# Tuning an antibody Fv against a Sneathia PTS EIIA domain

The target is a PTS EIIA type-2 domain-containing protein from Sneathia. The site is a largely helical surface with neighbouring strands and loops, where hydrophobic side chains sit among charged ones.

Target sequence: MDKLSSYLSLDLIKLHLNANTKEEMLKEMALLVKDKVTNFDKFYEALLDRESAGSTAMENGLCIPHTRNSYVKEFCIAVGTKEEGIDCSSIDGKKSTVFFLIISNDKTKLEHLDALVKISRVVNDEIATMVLSSTKSKEGFIELIKKLELR

Starting Fv: VH: QVQLVQSGAEVKKPGASVKVSCKASGYTFTDYSINWVRQATGQGLEWMGWMNPNSGYTGYAQKFQGRVTMTRNTSISTAYMELSSLRSEDTAVYYCARGPLLLVPYFAFLLDVWGQGTTVTVSS VL: QSVLTQPPSVSAAPGQKVTISCSGSSSNIAGFDVYWYQQLPGTAPKLLIYSDDIRASGIPDRFSGSKSGTSATLGITGLQTGDEADYYCGTADSSSNNGLVFGGGTKLTVL

This is the structural model for those sequences.
Amino acid sequence: MDKLSSYLSLDLIKLHLNANTKEEMLKEMALLVKDKVTNFDKFYEALLDRESAGSTAMENGLCIPHTRNSYVKEFCIAVGTKEEGIDCSSIDGKKSTVFFLIISNDKTKLEHLDALVKISRVVNDEIATMVLSSTKSKEGFIELIKKLELR
Amino acid sequence: QVQLVQSGAEVKKPGASVKVSCKASGYTFTDYSINWVRQATGQGLEWMGWMNPNSGYTGYAQKFQGRVTMTRNTSISTAYMELSSLRSEDTAVYYCARGPLLLVPYFAFLLDVWGQGTTVTVSS
Amino acid sequence: QSVLTQPPSVSAAPGQKVTISCSGSSSNIAGFDVYWYQQLPGTAPKLLIYSDDIRASGIPDRFSGSKSGTSATLGITGLQTGDEADYYCGTADSSSNNGLVFGGGTKLTVL
């Protein structure tokens, strides 16, 4: 409840994304949560619309794609990594290497906001994204998140 | 008790600069953004920009690009806004307000704590 | 002129209900969360509503927010003389480089 790690599940973590572009990344991440939505095509269109309204790529290699819409059955966070980085047009010009997809609906607005706050606080520098993007296992990723939560 | 306390009123001549301070207490300064908002007498609120106290990164409203600089000193939990080339139209109350640390606009503007305001008067 | 349009003023008697509108576009209200701020005379603004309809801590339930399409609405029931203030809507605006834009403000008078 007070921790980012409590929102994460192993089946929604994909290390070493295949994507090489922002559009490929959004699709690959969306597919991780396909069982959490009622209409994938409409959900995906809403995700693209949100991203086109303003890039969700943060400084230091963090990217937080997100959408809140009626096609989402339940709140969840999916995670992806790409150590080589993907150009997502971040404000600092750096490629994004750690990706948190947040999906929610009108009943889970508070969880959505809480997740955004926690991710930005926990993954707040280049060292954090470097160690997270270099992880070799999903369990190791969550252990690193727990360590970063303590600092 | 989370609070933001701003520096006192300033009187400036046209062409000068002003630097307003905003000291945070009751929370971890680097966990939240600092936004600056101004309000001319009898007018509405006008957002000037935001600053990430952890990284020092900033985003300025187009209107102020080139005249405003937002900085901080993390060792004393203090944010600063400096506005240069002052004109009479810059006479206003200047507020600092904290928001989430995210750079994206979706969440960045949940401004839950505001400073008391600093009156800046620009007159000859 | 603000990209978010609010009525300049509204008024009603104590105990009555008012609504304050905020009209925007697909570049702001339709795509981003709407926030409402109360500014009592001589004071800094105070957050009332965030994420379209969630009350900030300590805000009584007679204050409510809603959003439909490109418009947002602040509702106040059971009006009290202490509610006399200026009210501002705010949201991100993609045509302004995703910066924050405020409505022009609405002065509520309680008669």

Every structure and binding outcome here comes from prediction, and nothing has been measured. Binder residues are marked HC (heavy chain) or LC (light chain), and numbering runs sequentially along each chain instead of following an antibody scheme. Each variant is built on, and compared with, the best design so far, which I call the working design.

## CDR-H2 and the light-chain loops

HC Y57D ranks far worse than the start. In CDR-H2, the tyrosine lies against target Glu59, Ile91 and Asp92 and hydrogen-bonds to the Ile91 backbone. The aspartate variant has no reliable pose, so its contacts are unknown, but repulsion from the acidic neighbours is a plausible cause. The tyrosine stays.

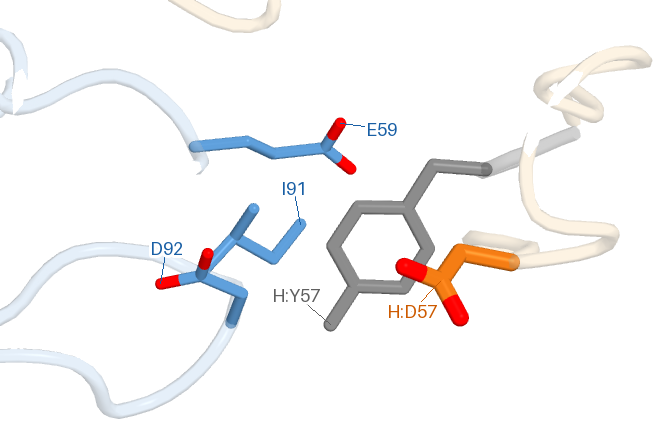
HC Y57D beside target Glu59, Ile91 and Asp92, with the old side chain gray, the new one orange and target residues blue. Dashes in these pictures mark polar contacts in a single prediction; the text counts only contacts that most of the models share.

With LC D52S, predicted binding is weaker. This CDR-L2 aspartate forms a salt bridge with target Lys109, which a neutral serine cannot replace. That loss may explain the result, although the variant cannot be placed with confidence. The mutation is dropped.

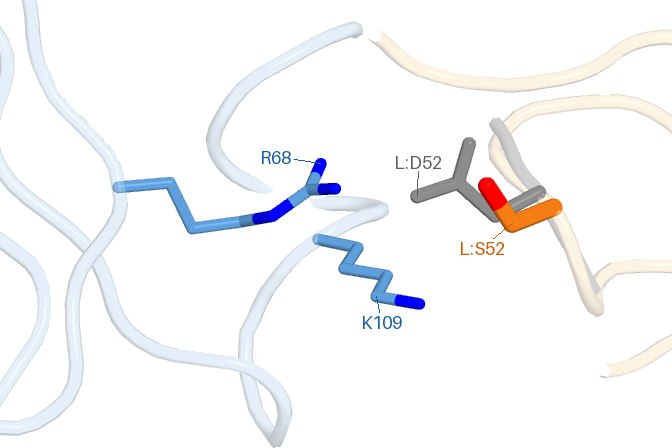
LC D52S with target Arg68 and Lys109.

LC F32K also lowers predicted affinity. The CDR-L1 phenylalanine rests on target Ala53, while the lysine variant's pose is too uncertain to read. A flexible, charged chain is probably a poor substitute for a flat ring over an alanine methyl group. The start remains the working design.

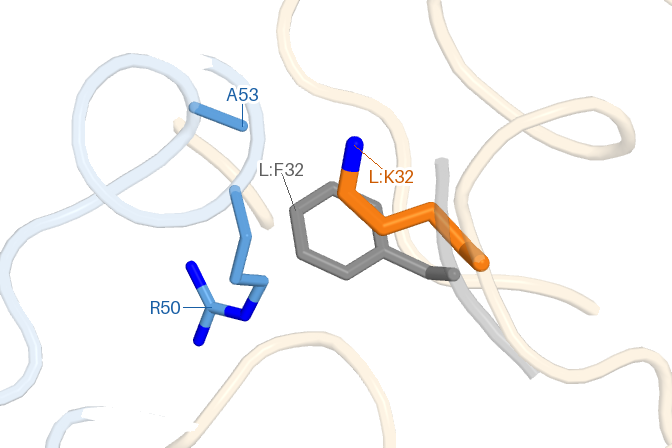
LC F32K near target Arg50 and Ala53.

## CDR-H3 and the surface around target Arg50

HC Y106E improves predicted binding and is carried forward. The CDR-H3 tyrosine contacts target Arg50, His66, Arg68 and His112, a cluster of basic and polar side chains. Glutamate still lies against Arg50, but now forms a salt bridge with it and a hydrogen bond to His66. Complementary charge appears to be worth more here than broad aromatic contact.

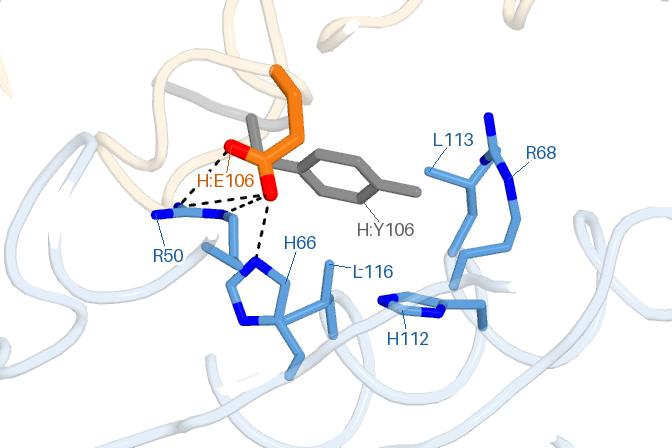
HC Y106E among target Arg50, His66, Arg68, His112, Leu113 and Leu116.

LC N98I ranks better and joins the working design. In CDR-L3, the asparagine hydrogen-bonds to the backbone of target Ala53, whereas isoleucine settles against Ala53 and Gly54. These small residues let a nonpolar side chain approach closely, which may be more useful than a hydrogen bond that water could also supply.

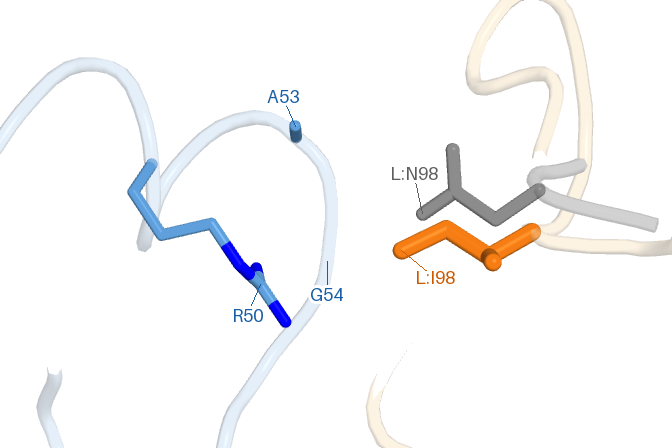
LC N98I with target Arg50, Ala53 and Gly54.

Combining HC L101A/F107V with LC G31R raises predicted affinity, and all three mutations are kept. Neither leucine nor alanine at HC 101 touches the target consistently. HC Val107 retains the phenylalanine's contacts with target Leu113 and Leu116 using less bulk. In CDR-L1, where glycine has no lasting contact, LC Arg31 forms a salt bridge with target Asp49 and lies over Ala53.

Elsewhere, HC Pro100 reaches target Val117, and LC Asp52 loses a salt bridge to target Arg68. The new arginine is a tempting explanation, but no variant isolates it, so the credit belongs to the set.

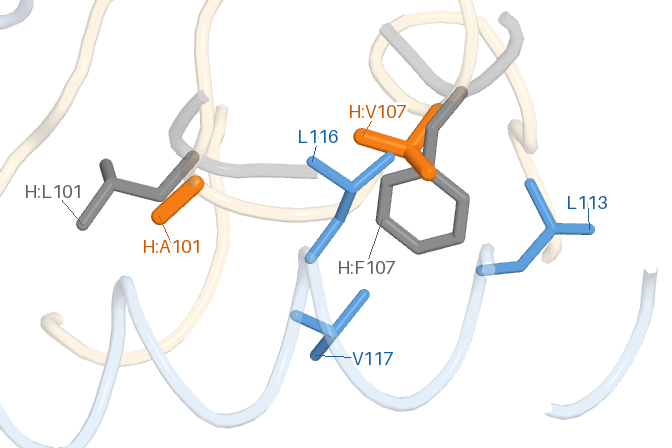
HC L101A/F107V with target Leu113, Leu116 and Val117.

The modelled interface improves with HC L102Q, which is also retained. This CDR-H3 leucine contacts target Met58, Ile64, Leu116 and Ser120. Glutamine stays against Met58 and Ser120 while hydrogen-bonding to target Asn124 and the backbones of Glu59, Ser120 and Val123.

Nearby, the HC Thr30 backbone bonds to target Asn124, HC Asp31 meets target Arg121 and HC Trp50 meets target Ile91, although HC Val104 leaves target His66. The benefit could come from the polar contacts or from the loops seating differently once the branched leucine is gone.

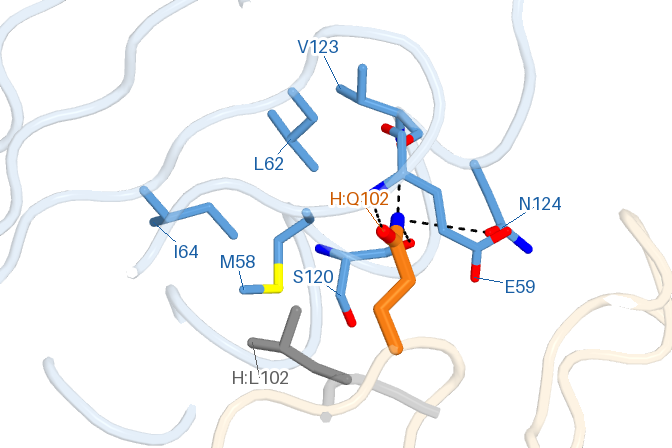
HC L102Q among target Met58, Glu59, Leu62, Ile64, Ser120, Val123 and Asn124.

## Heavy-chain contacts near target Glu59 and Leu113

HC Y57F leaves predicted binding essentially unchanged, so the working design keeps tyrosine. Phenylalanine preserves the packing against target Glu59, Ile91 and Asp92 but lacks the hydroxyl that bonds to the Ile91 backbone. HC Trp50 also loses touch with target Ile91, and HC Gln102 with target Met58. The hydroxyl seems to contribute little.

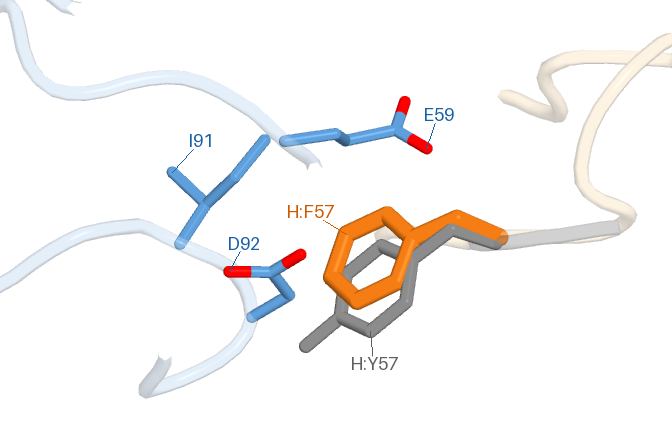
HC Y57F against target Glu59, Ile91 and Asp92.

Predicted binding is reduced by HC V107Y, and valine stays. The valine sits on target Leu113, Leu116 and Val117. Tyrosine keeps the leucines but exchanges Val117 for His112.

The light chain gains contacts, with LC Asp52 bridging to target Arg68 and LC Ser94 touching target Ala53. However, HC Thr30, Asp31 and Asn52 lose contacts with target Asn124, Arg121 and Glu59, respectively. This suggests that the larger ring shifts the Fv at the heavy chain's expense.

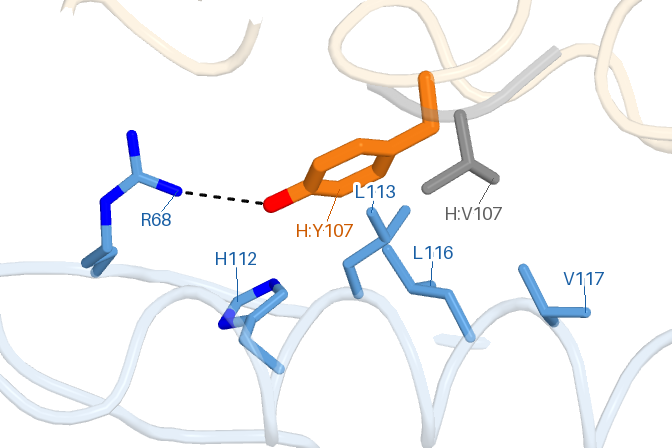
HC V107Y with target Arg68, His112, Leu113, Leu116 and Val117.

With HC N52Y, the modelled interface deteriorates sharply, and the variant is set aside. The CDR-H2 asparagine lies against target Glu59 and hydrogen-bonds to both Glu59 and Asn124, while tyrosine only grazes them. The HC Thr30 bond to target Asn124 disappears too, as do the HC Gln102 bonds to the target backbone at Ser120 and Val123. A compact amide apparently fits this polar junction in a way that a long aromatic side chain cannot.

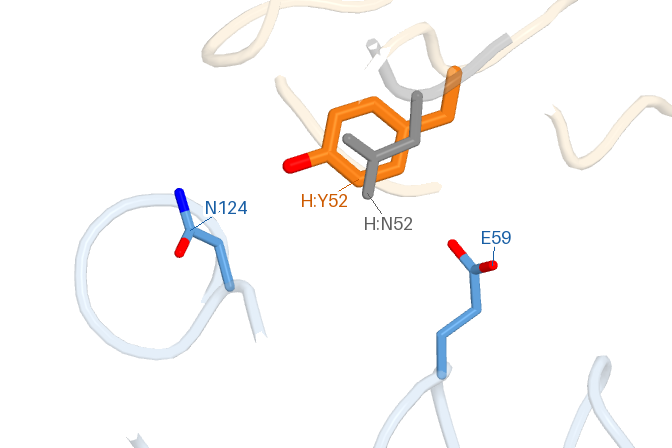
HC N52Y beside target Glu59 and Asn124.

HC Y57V ranks about level with the working design and is not adopted. Valine touches only target Glu59, giving up Ile91, Asp92 and the backbone hydrogen bond. Since both phenylalanine and valine are tolerated, the earlier aspartate result more likely reflects added charge than loss of the ring.

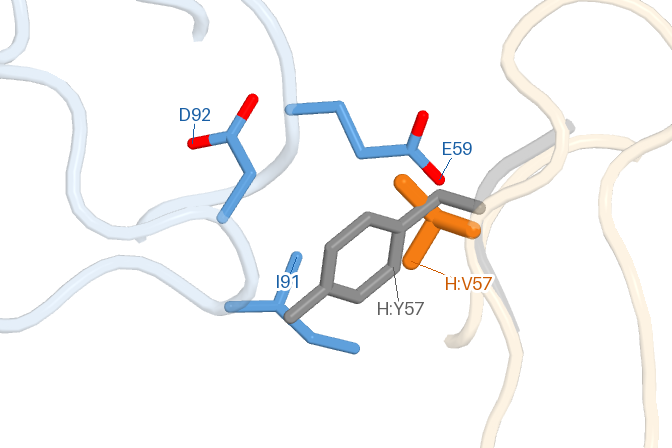
HC Y57V with target Glu59, Ile91 and Asp92.

## The target helix at Val117 and Arg121

Predicted affinity hardly moves with HC D31W, so aspartate remains. In CDR-H1, it both lies against target Arg121 and forms a salt bridge with it, while tryptophan keeps only the packing. Either the salt bridge is worth little or the broad indole surface makes up for it.

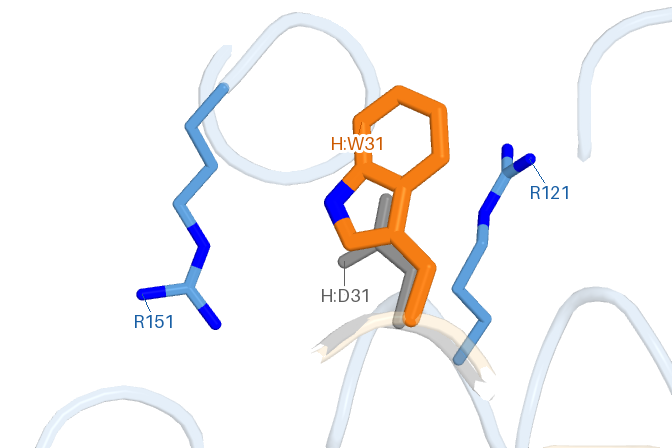
HC D31W with target Arg121 and Arg151.

HC P100L strengthens predicted binding and enters the working design. Leucine retains the proline's contact with target Val117 and adds a hydrogen bond from its own backbone to target Arg121. HC Tyr32, Ala101 and Leu103 gain packing against target Arg121, Val117 and Met58, respectively.

In exchange, HC Thr30 loses its bond to target Asn124, and HC Trp50 and Asn52 lose packing against target Ile91 and Glu59. Removing proline's backbone constraint may let CDR-H3 settle more closely along the helix.

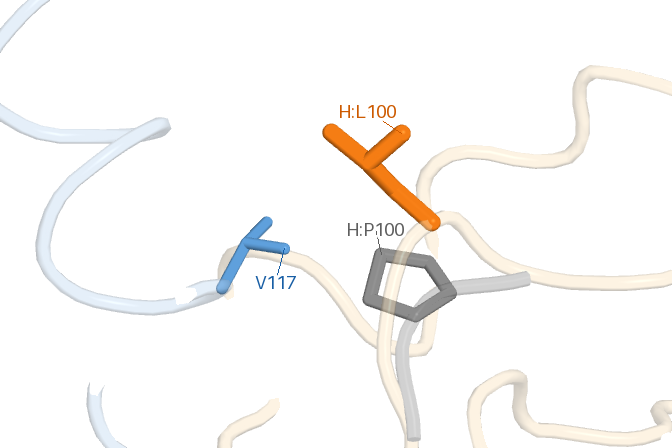
HC P100L at target Val117, with the old binder superimposed on the new pose.

HC Y57K/L100F/V107L gives much lower predicted affinity, and none of it is kept. At HC 57, tyrosine's contacts with target Glu59 and Ile91 give way to lysine's with Glu59 and Asp92. HC Phe100 preserves the contact with target Val117 and the backbone bond to Arg121, and HC Leu107 touches target Leu113, Leu116 and Val117 just as valine does.

Their neighbours fare less well: HC Ala101 loses target Val117, and HC Val104 loses target Met58 and His66. Extra bulk may lift part of CDR-H3 away, but the contacts cannot show which mutation is responsible.

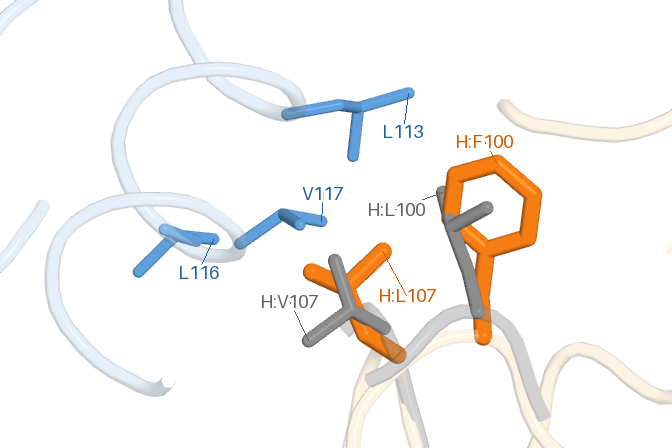
HC L100F/V107L with target Leu113, Leu116 and Val117.

HC Q102A makes little difference to predicted binding, and glutamine stays. In this working design, glutamine contacts only target Ser120, through packing and a bond to its backbone. Alanine has no persistent contact.

The surroundings adjust: HC Leu103 reaches target Ile64 and Leu116, and the HC Asp31 backbone bonds to target Arg121, while HC Val107 loses target Leu113 and Val117. The earlier gain at this position may therefore owe more to removing leucine than to glutamine's hydrogen bonds, although the two comparisons use different backgrounds.

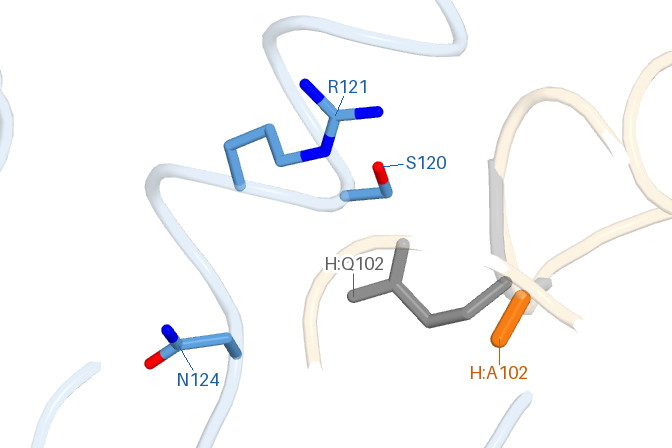
HC Q102A near target Ser120, Arg121 and Asn124.

## The interface as a whole

The best design carries HC P100L/L101A/L102Q/Y106E/F107V and LC G31R/N98I. It ranks far better than the start, and its interface is predicted with confidence.

Final Fv: VH: QVQLVQSGAEVKKPGASVKVSCKASGYTFTDYSINWVRQATGQGLEWMGWMNPNSGYTGYAQKFQGRVTMTRNTSISTAYMELSSLRSEDTAVYYCARGLAQLVPEVAFLLDVWGQGTTVTVSS VL: QSVLTQPPSVSAAPGQKVTISCSGSSSNIARFDVYWYQQLPGTAPKLLIYSDDIRASGIPDRFSGSKSGTSATLGITGLQTGDEADYYCGTADSSSNIGLVFGGGTKLTVL

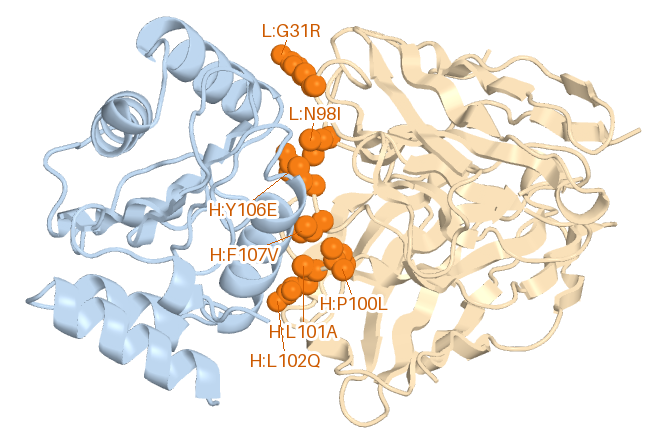
The final complex, with the target pale blue, the binder pale orange and side chains that differ from the start as orange spheres.

The predictions favor a CDR-H3 with small to medium aliphatic side chains over the target's hydrophobic surface. HC Leu100, Ala101 and Val107 together cover target Leu113, Leu116 and Val117, while HC Leu103 and Val104 cover target Met58. LC Tyr50 and Ile54 extend the packing to target Leu110, and the LC Phe32 ring rests on target Arg50 and Ala53. Isoleucine is preferred to asparagine at LC 98, although it is not among the final model's contacts.

Around that centre, they favor matched charges: HC Glu106 with target Arg50, LC Asp33, Asp52 and Asp53 around target Arg68 and Lys109, and possibly LC Arg31 with target Asp49. Small polar residues suit the surface at target Glu59, where HC Asn52 and Ser55 make hydrogen bonds. There is more freedom at HC 31 (aspartate or tryptophan), HC 102 (glutamine or alanine) and HC 57 (tyrosine, phenylalanine or valine).

The predictions argue most strongly against aspartate at HC 57, tyrosine at HC 52 and the HC Y57K/L100F/V107L combination. They also disfavor tyrosine at HC 107, lysine at LC 32 and serine in place of the acid at LC 52.